# Reshaping a minibinder against a bifunctional nuclease family protein

The target is a bifunctional nuclease family protein from Spirochaetota.

Target sequence: MSANTLVEADIWTVAQTEQGNVVFVRPKASDTVVPIFIGQLETQAILIALGHIELTRPLTHDLLLAVLGKLDASLLQIEINDLVDGTYYARLIVRQGQVDQVIDARPSDALALALRAGARIFIAEAVIEQAGMPVDMIRDVSRQSFGQGIGSVDEPVSSGGSSEPAAGTLEEKRQALETALGHAVESEDYERAAELRDALNRLQGE

Starting binder: SPSPEEVMEEFKERLGEEDPKDALEFLRSKVKKLSKEDAIELVFEILMEFAPQFNEEEIEILFEILREVLQ

Computed backbone of the complex, before any changes:
Amino acid sequence: MSANTLVEADIWTVAQTEQGNVVFVRPKASDTVVPIFIGQLETQAILIALGHIELTRPLTHDLLLAVLGKLDASLLQIEINDLVDGTYYARLIVRQGQVDQVIDARPSDALALALRAGARIFIAEAVIEQAGMPVDMIRDVSRQSFGQGIGSVDEPVSSGGSSEPAAGTLEEKRQALETALGHAVESEDYERAAELRDALNRLQGE
Amino acid sequence: SPSPEEVMEEFKERLGEEDPKDALEFLRSKVKKLSKEDAIELVFEILMEFAPQFNEEEIEILFEILREVLQ
Repeated sequence: MSANTLVEADIWTVAQTEQGNVVFVRPKASDTVVPIFIGQLETQAILIALGHIELTRPLTHDLLLAVLGKLDASLLQIEINDLVDGTYYARLIVRQGQVDQVIDARPSDALALALRAGARIFIAEAVIEQAGMPVDMIRDVSRQSFGQGIGSVDEPVSSGGSSEPAAGTLEEKRQALETALGHAVESEDYERAAELRDALNRLQGE
Repeated sequence: SPSPEEVMEEFKERLGEEDPKDALEFLRSKVKKLSKEDAIELVFEILMEFAPQFNEEEIEILFEILREVLQ
């Protein structure tokens, strides 16, 4: 099986976790999702696009597509093509005339652009292999954590984060742990997955 | 005026007691009493927390509310 093979995918959902905002990308015809942590502004850009919300002023992603259009170029597709040391890489495939250009991008920006342009989303099999996890595990855990609390969630406000480390350093550790967690769950090593989840919780100062 | 945290807590209570559409109308009325920044942040937070649990109509109402606070 070629690790460079691309599989068409969709955004399955976007969720807020205690570790941050996550977009879940699901390869078509698969029971696997790939969790990608994204920032708050990028989450909002994705949600605005998912809601088909037209703003009176263009967001950066709208402006970028307008620039492409003025240059007689179009976004053909985006690709989430690599995962290296906890960092996801994406690229835009842009056609101008008969020439295709490849532009490096963050996955969050690539997804926001693809939604706005109606472009197809692809993800590499190597990324799925490294970071994919069963959708049923996420659905069951999420529903048990959130669904039990819809009508009766008494989440004590534990905003006593006396450990507010530098965001960049914490984000790097969180990304690495999320990548390792994805691999442990994919390989059905649930004892390892529990250990990694505990390590992630400790980064939040629990 | 209510805080965003107070609105979130009452919204959660109403979801357990009422039709979700009624809880969403409560939300719509209360976000108008918040600052624009707080209303936007609260609606995004509710979308993120509850989107997997709402049906298509309920999600559309949330997007309508988001559109209203963003204007």

The structures and binding effects described here are all computational predictions, with none measured by experiment.

## Binder helices 3 and 4

Is it bad news for binding to give the binder asparagine in place of Gln53, tyrosine in place of Phe63, and phenylalanine in place of both Leu66 and Leu70?

Result: Yes, predicted binding suffers. In the starting design, binder Gln53 rests against target Ile150, while the other three side chains, on helix 4, cover a largely nonpolar target patch of Ile48, Leu50, Gly51, Ile53 and Leu55. Extra bulk may crowd that patch, but the variant cannot be placed reliably on the target, so no single change can be blamed. The starting design stays.

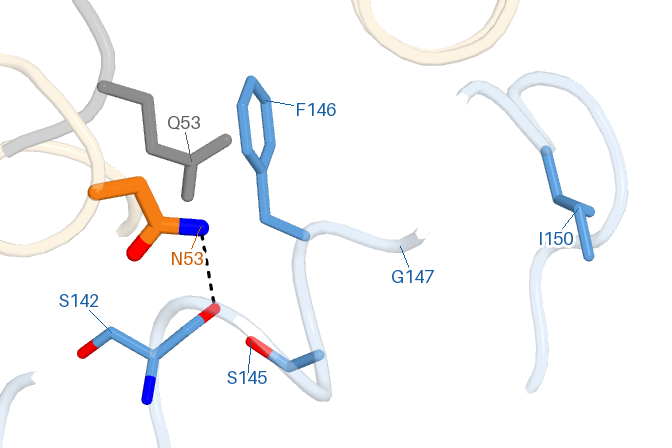
Asparagine (orange) in place of binder Gln53 (gray), with target residues in blue, including Ser142, Phe146 and Ile150. The close-ups each come from a single predicted structure, whose polar contacts are dashed; a bond that most other predictions lack is treated as absent in the text.

Does binding survive intact with valine in place of binder Met48?

Result: Yes, and it is predicted to improve. The long methionine on helix 3 reaches target Val14, Ala15, Gln16, Asn21, Thr43 and Leu47. With valine, the binder shifts, and the residue both packs against target Gln16 and forms a backbone-to-backbone hydrogen bond with it. A shorter side chain probably lets the main chain approach this target strand. This becomes the best design so far.

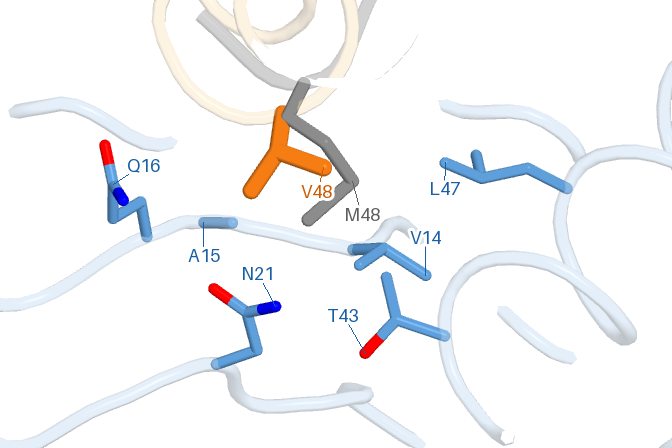
Valine in place of binder Met48, with target Val14, Ala15, Gln16, Asn21, Thr43 and Leu47.

Assume lysine is introduced in place of binder Ile59. Is binding predicted to drop?

Result: No, it is predicted to stay about level. The isoleucine on helix 4 touches target Phe146, whereas the lysine finds no lasting partner as the binder shifts. That nonpolar contact seems dispensable. The change is not kept.

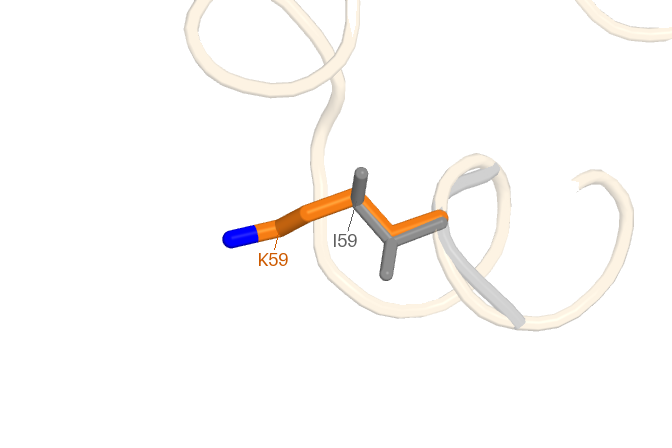
Lysine in place of binder Ile59, with the old binder laid onto the new pose and no target residue near enough to draw.

In which direction does valine in place of both binder Leu66 and Leu70 push binding?

Result: Downward, by prediction. Like the leucines, both valines touch target Ile53, and position 70 still meets target Leu55. However, the binder moves, its Phe44 loses target Leu47, and its Val48 loses the backbone hydrogen bond to target Gln16. Shorter side chains may reach this target loop only at the expense of the fit along helix 3. Both leucines stay.

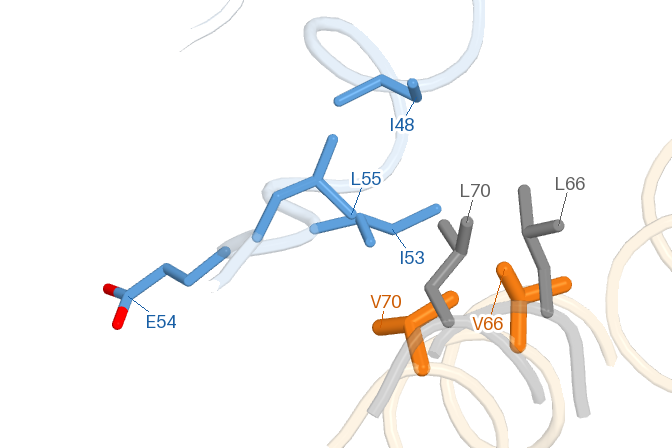
Valines in place of binder Leu66 and Leu70, with target Ile48, Ile53, Glu54 and Leu55.

## Beside the target strand around Ala15

If the binder has lysine in place of Glu5 and leucine in place of Pro52, does binding suffer?

Result: No, predicted binding improves greatly. Position 5, on helix 1, makes no consistent target contact with either side chain. On helix 3, the proline touches target Ala15 and Asp140, while the leucine lies against target Trp12, Ala15 and Ser142. The binder resettles, bringing its Ala51 against target Ala15 too.

Leucine offers more nonpolar surface to the tryptophan ring and generally suits a helix better than proline. That is a plausible explanation, though neither change is tested alone. Both join the best design so far.

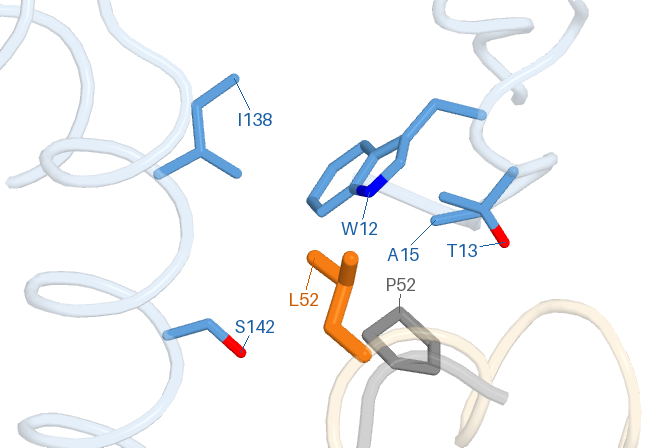
Leucine in place of binder Pro52, the old binder laid onto the new pose, with target Trp12, Ala15, Ile138 and Ser142.

Is leucine in place of binder Ala51 bad news for binding?

Result: Yes, modelled binding suffers. The alanine sits against target Ala15. Leucine meets target Val14 instead, and the neighbouring binder Leu52 also loses Ala15. A small side chain here apparently lets this turn of the helix lie close to the strand. Alanine stays.

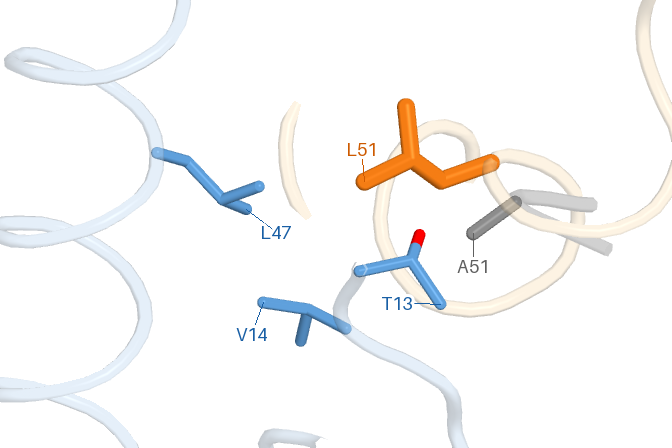
Leucine in place of binder Ala51, the old binder laid onto the new pose, with target Thr13, Val14 and Leu47.

## The target helix around Leu47 and the nearby strand

Does binding survive intact with tyrosine in place of binder Phe44 and arginine in place of binder Phe63?

Result: No, it is predicted to weaken sharply. Binder Phe44 lies on target Gln44, Leu47 and Ile48, and binder Phe63 on target Leu47, Leu50 and Gly51. Burying a hydroxyl and a charge against this mostly greasy helix is likely to be costly, but the variant has no trustworthy bound arrangement to confirm it. Neither change is kept.

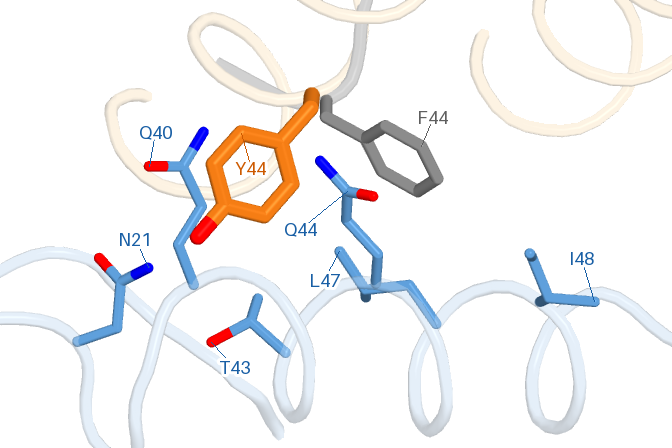
Tyrosine in place of binder Phe44, the variant laid onto the earlier pose, with target residues including Gln44, Leu47 and Ile48.

Assume the binder receives tyrosine in place of Leu52 and phenylalanine in place of Arg67. Is binding predicted to drop?

Result: Yes, it is predicted to drop steeply. Binder Arg67 leans on target Ile53 and donates a hydrogen bond to the backbone of target Gly51, a bond that a phenylalanine side chain cannot make. Tyrosine may also be too large where the leucine meets target Trp12, Ala15 and Ser142. The variant's placement is uncertain, so both ideas remain inferences. The best design so far is unchanged.

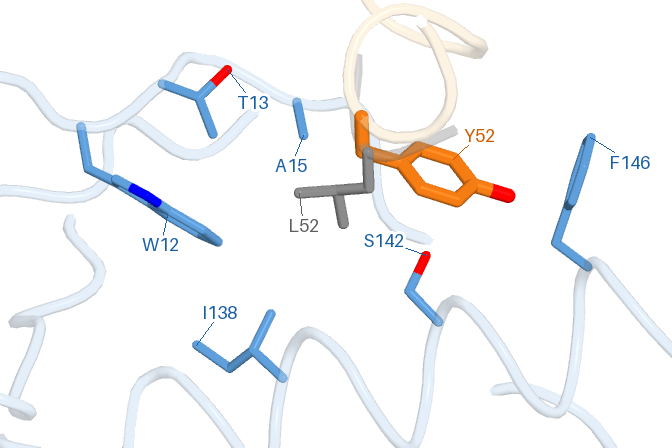
Tyrosine in place of binder Leu52, the variant laid onto the earlier pose, with target residues including Trp12, Ala15 and Ser142.

In which direction do alanine in place of binder Val48 and glutamine in place of binder Phe63 push binding?

Result: Far downward, in the prediction. Alanine could in principle keep the backbone bond to target Gln16, but it offers less surface than valine to target Ala15 and Gln16. Glutamine puts a polar amide where a ring covers target Leu47, Leu50 and Gly51. Either loss could matter, and no dependable complex emerges to show which. Both changes are dropped.

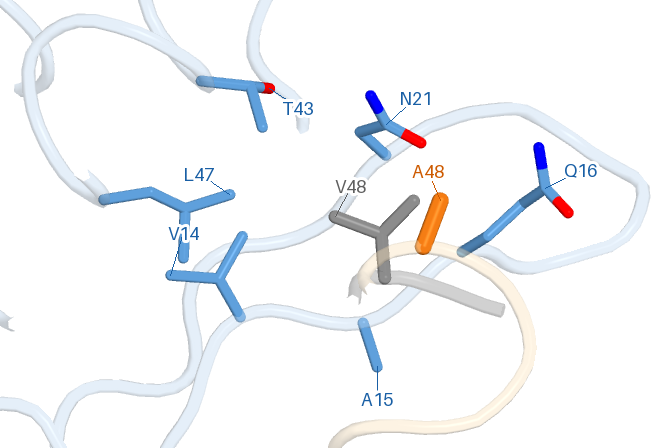
Alanine in place of binder Val48, the variant laid onto the earlier pose, with target residues including Val14, Ala15 and Gln16.

If the binder has phenylalanine in place of Ala51 and asparagine in place of Arg67, does binding suffer?

Result: Yes, it is expected to suffer. Position 51 trades target Ala15 for target Leu47 and Leu50. Binder Leu52 exchanges target Ala15 for Thr13, and the binder's own Leu47 parts from the target's Leu47. The shorter asparagine keeps arginine's contact with target Ile53 but loses its hydrogen bond to target Gly51.

The two effects cannot be separated, although a larger residue at position 51 again comes with lost packing on target Ala15. Neither change is kept.

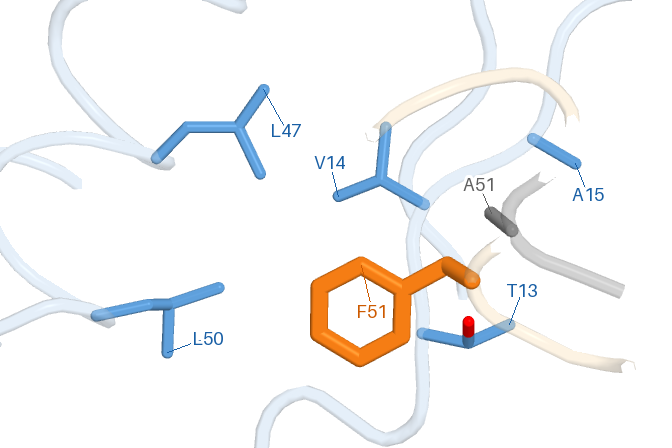
Phenylalanine in place of binder Ala51, with target Thr13, Val14, Ala15, Leu47 and Leu50.

## Around target Gln16, Ser142 and the Ile53 loop

Is it bad news for binding to give the binder lysine in place of Gly16, threonine in place of Ile46, lysine in place of Glu49 and tyrosine in place of Leu70?

Result: No, it is good news, as predicted binding rises. Where binder Glu49 only grazes target Gln16, lysine forms a hydrogen bond with it. Binder Tyr70 keeps the leucine's contacts with target Ile53 and Leu55 but gives up target Ile48. Binder Lys16 just brushes target Ile150, where glycine has no regular contact, and position 46 lacks a steady partner either way.

The unchanged binder Gln53 also gains a hydrogen bond to target Ser142. The new polar contacts may explain the gain, but no change can take sole credit. All four enter the best design so far.

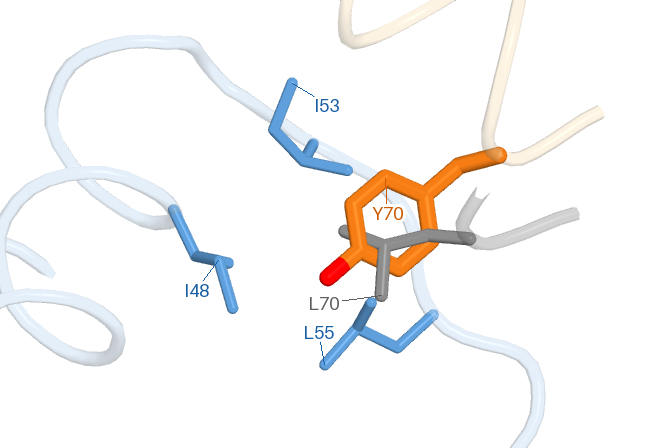
Tyrosine in place of binder Leu70, with target Ile48, Ile53 and Leu55.

Does binding survive intact with glycine in place of binder Lys16 and histidine in place of binder Leu52?

Result: No, computed binding weakens greatly. Position 16 only skims target Ile150 with either residue. The leucine nestles among target Trp12, Ala15, Ile138 and Ser142, whereas histidine touches target Thr13 and Ala15 and hydrogen-bonds to Ser142, leaving Trp12 and Ile138. Binder Val48 and Ala51 lose target Ala15, and binder Lys49 loses its bond to target Gln16, although binder Gln53 gains packing on target Ser142.

The new hydrogen bond seems a poor trade for nonpolar packing and a close fit along the strand. Neither change is carried forward.

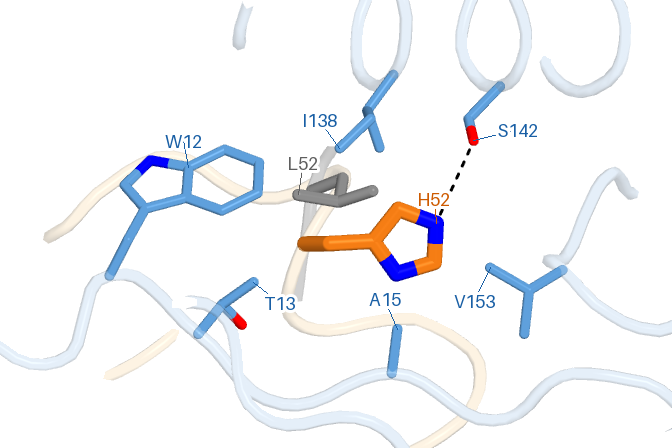
Histidine in place of binder Leu52, with target residues including Trp12, Thr13, Ala15, Ile138 and Ser142.

Assume the binder receives asparagine in place of Asp22, tyrosine in place of Phe44, valine in place of Glu58 and histidine in place of Phe63. Is binding predicted to drop?

Result: Yes, a large drop is predicted. Positions 22 and 58 have no stable target contact before or after. Binder Tyr44 keeps target Gln44 and Leu47 but loses Ile48, while binder His63 keeps target Leu50 and Gly51 but loses Leu47. The hydrogen bond from binder Gln53 to target Ser142 also disappears. More polar rings appear to cover the target's nonpolar helix less well, though their effects are not isolated. The variant is set aside.

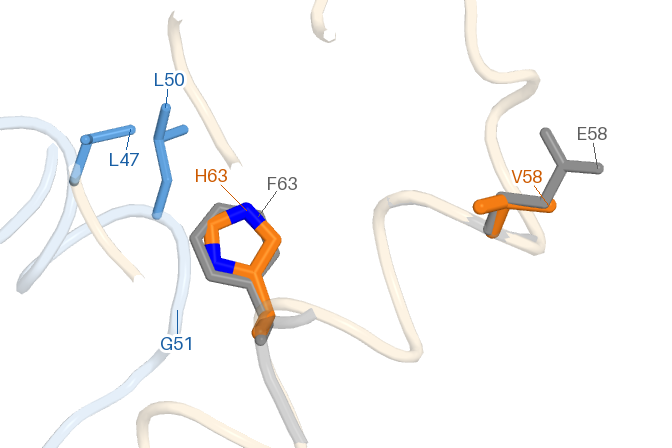
Histidine in place of binder Phe63 and valine in place of binder Glu58, with target Leu47, Leu50 and Gly51.

In which direction does lysine in place of binder Ile59 push binding, when made in the present best design?

Result: Nowhere much, as predicted binding stays about the same. Here the isoleucine has no persistent target contact. Lysine adds a hydrogen bond to target Thr13, but binder Phe50 loses its contact with target Phe146. The two may cancel, or the bond may be worth little in competition with water. Isoleucine stays.

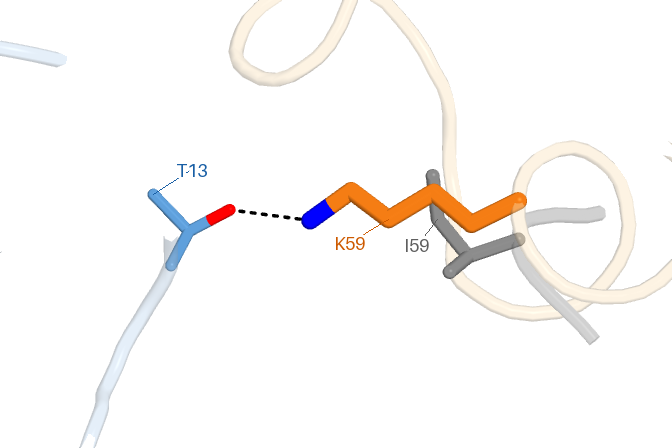
Lysine in place of binder Ile59, with target Thr13.

If the binder has isoleucine in place of Leu52, methionine in place of Gln53, isoleucine in place of Phe63 and phenylalanine in place of Tyr70, does binding suffer?

Result: Yes, it is predicted to suffer badly. Isoleucine branches closer to the backbone than leucine and may fit poorly beside target Trp12 and Ile138. Methionine lacks glutamine's amide for bonding to target Ser142, and position 63 loses the ring that spans target Leu47, Leu50 and Gly51. Position 70, beside target Ile53 and Leu55, loses only a hydroxyl. With no reliable model of the bound variant, the cause remains open. None of these changes is kept.

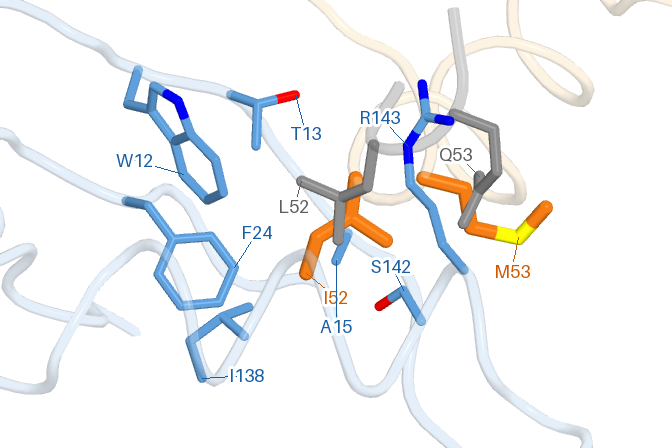
Isoleucine in place of binder Leu52 and methionine in place of binder Gln53, with target residues including Trp12, Ala15, Ile138 and Ser142.

## The whole interface

Best design overall: SPSPKEVMEEFKERLKEEDPKDALEFLRSKVKKLSKEDAIELVFETLVKFALQFNEEEIEILFEILREVYQ

This binder carries Lys5, Lys16, Thr46, Val48, Lys49, Leu52 and Tyr70. Its interface is modelled with confidence, and it is predicted to bind far better than the starting design.

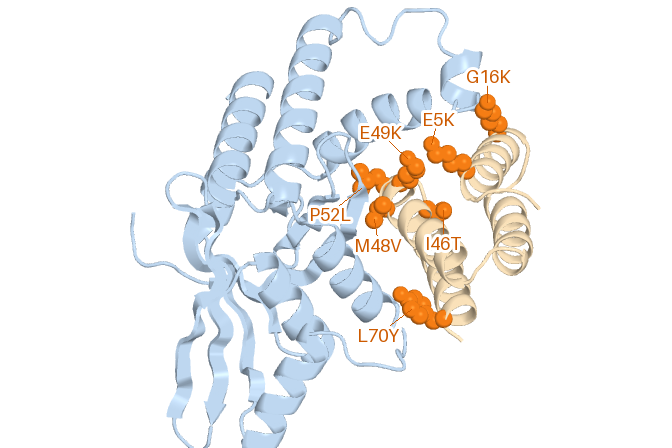
The final complex, with the target pale blue, the binder pale orange and the side chains that differ from the start as orange spheres.

Along the target strand, the predictions favor a close approach by binder helix 3. That means a compact valine at position 48, its backbone bonded to target Gln16, a small alanine at 51 against target Ala15, and a nonpolar leucine at 52 reaching target Trp12 and Ile138. Binder Lys49 and Gln53 add hydrogen bonds to target Gln16 and Ser142 respectively, while binder Phe50 covers target Phe146 and Ile150.

On the target helix around Leu47 and the loop after it, they favor phenylalanines at binder positions 44 and 63, leucine at 66, and a sizeable side chain such as tyrosine or leucine at 70. Arginine at 67 supplies a long hydrogen-bond donor for the backbone of target Gly51. Binder position 59 accepts isoleucine or lysine about equally.

The predictions argue most directly against bulk at binder position 51 and a long methionine at 48. From changes made only in combination, they also disfavor polar replacements at 44 and 63, rings or isoleucine at 52, removing the arginine at 67, and shortening 66 and 70 together.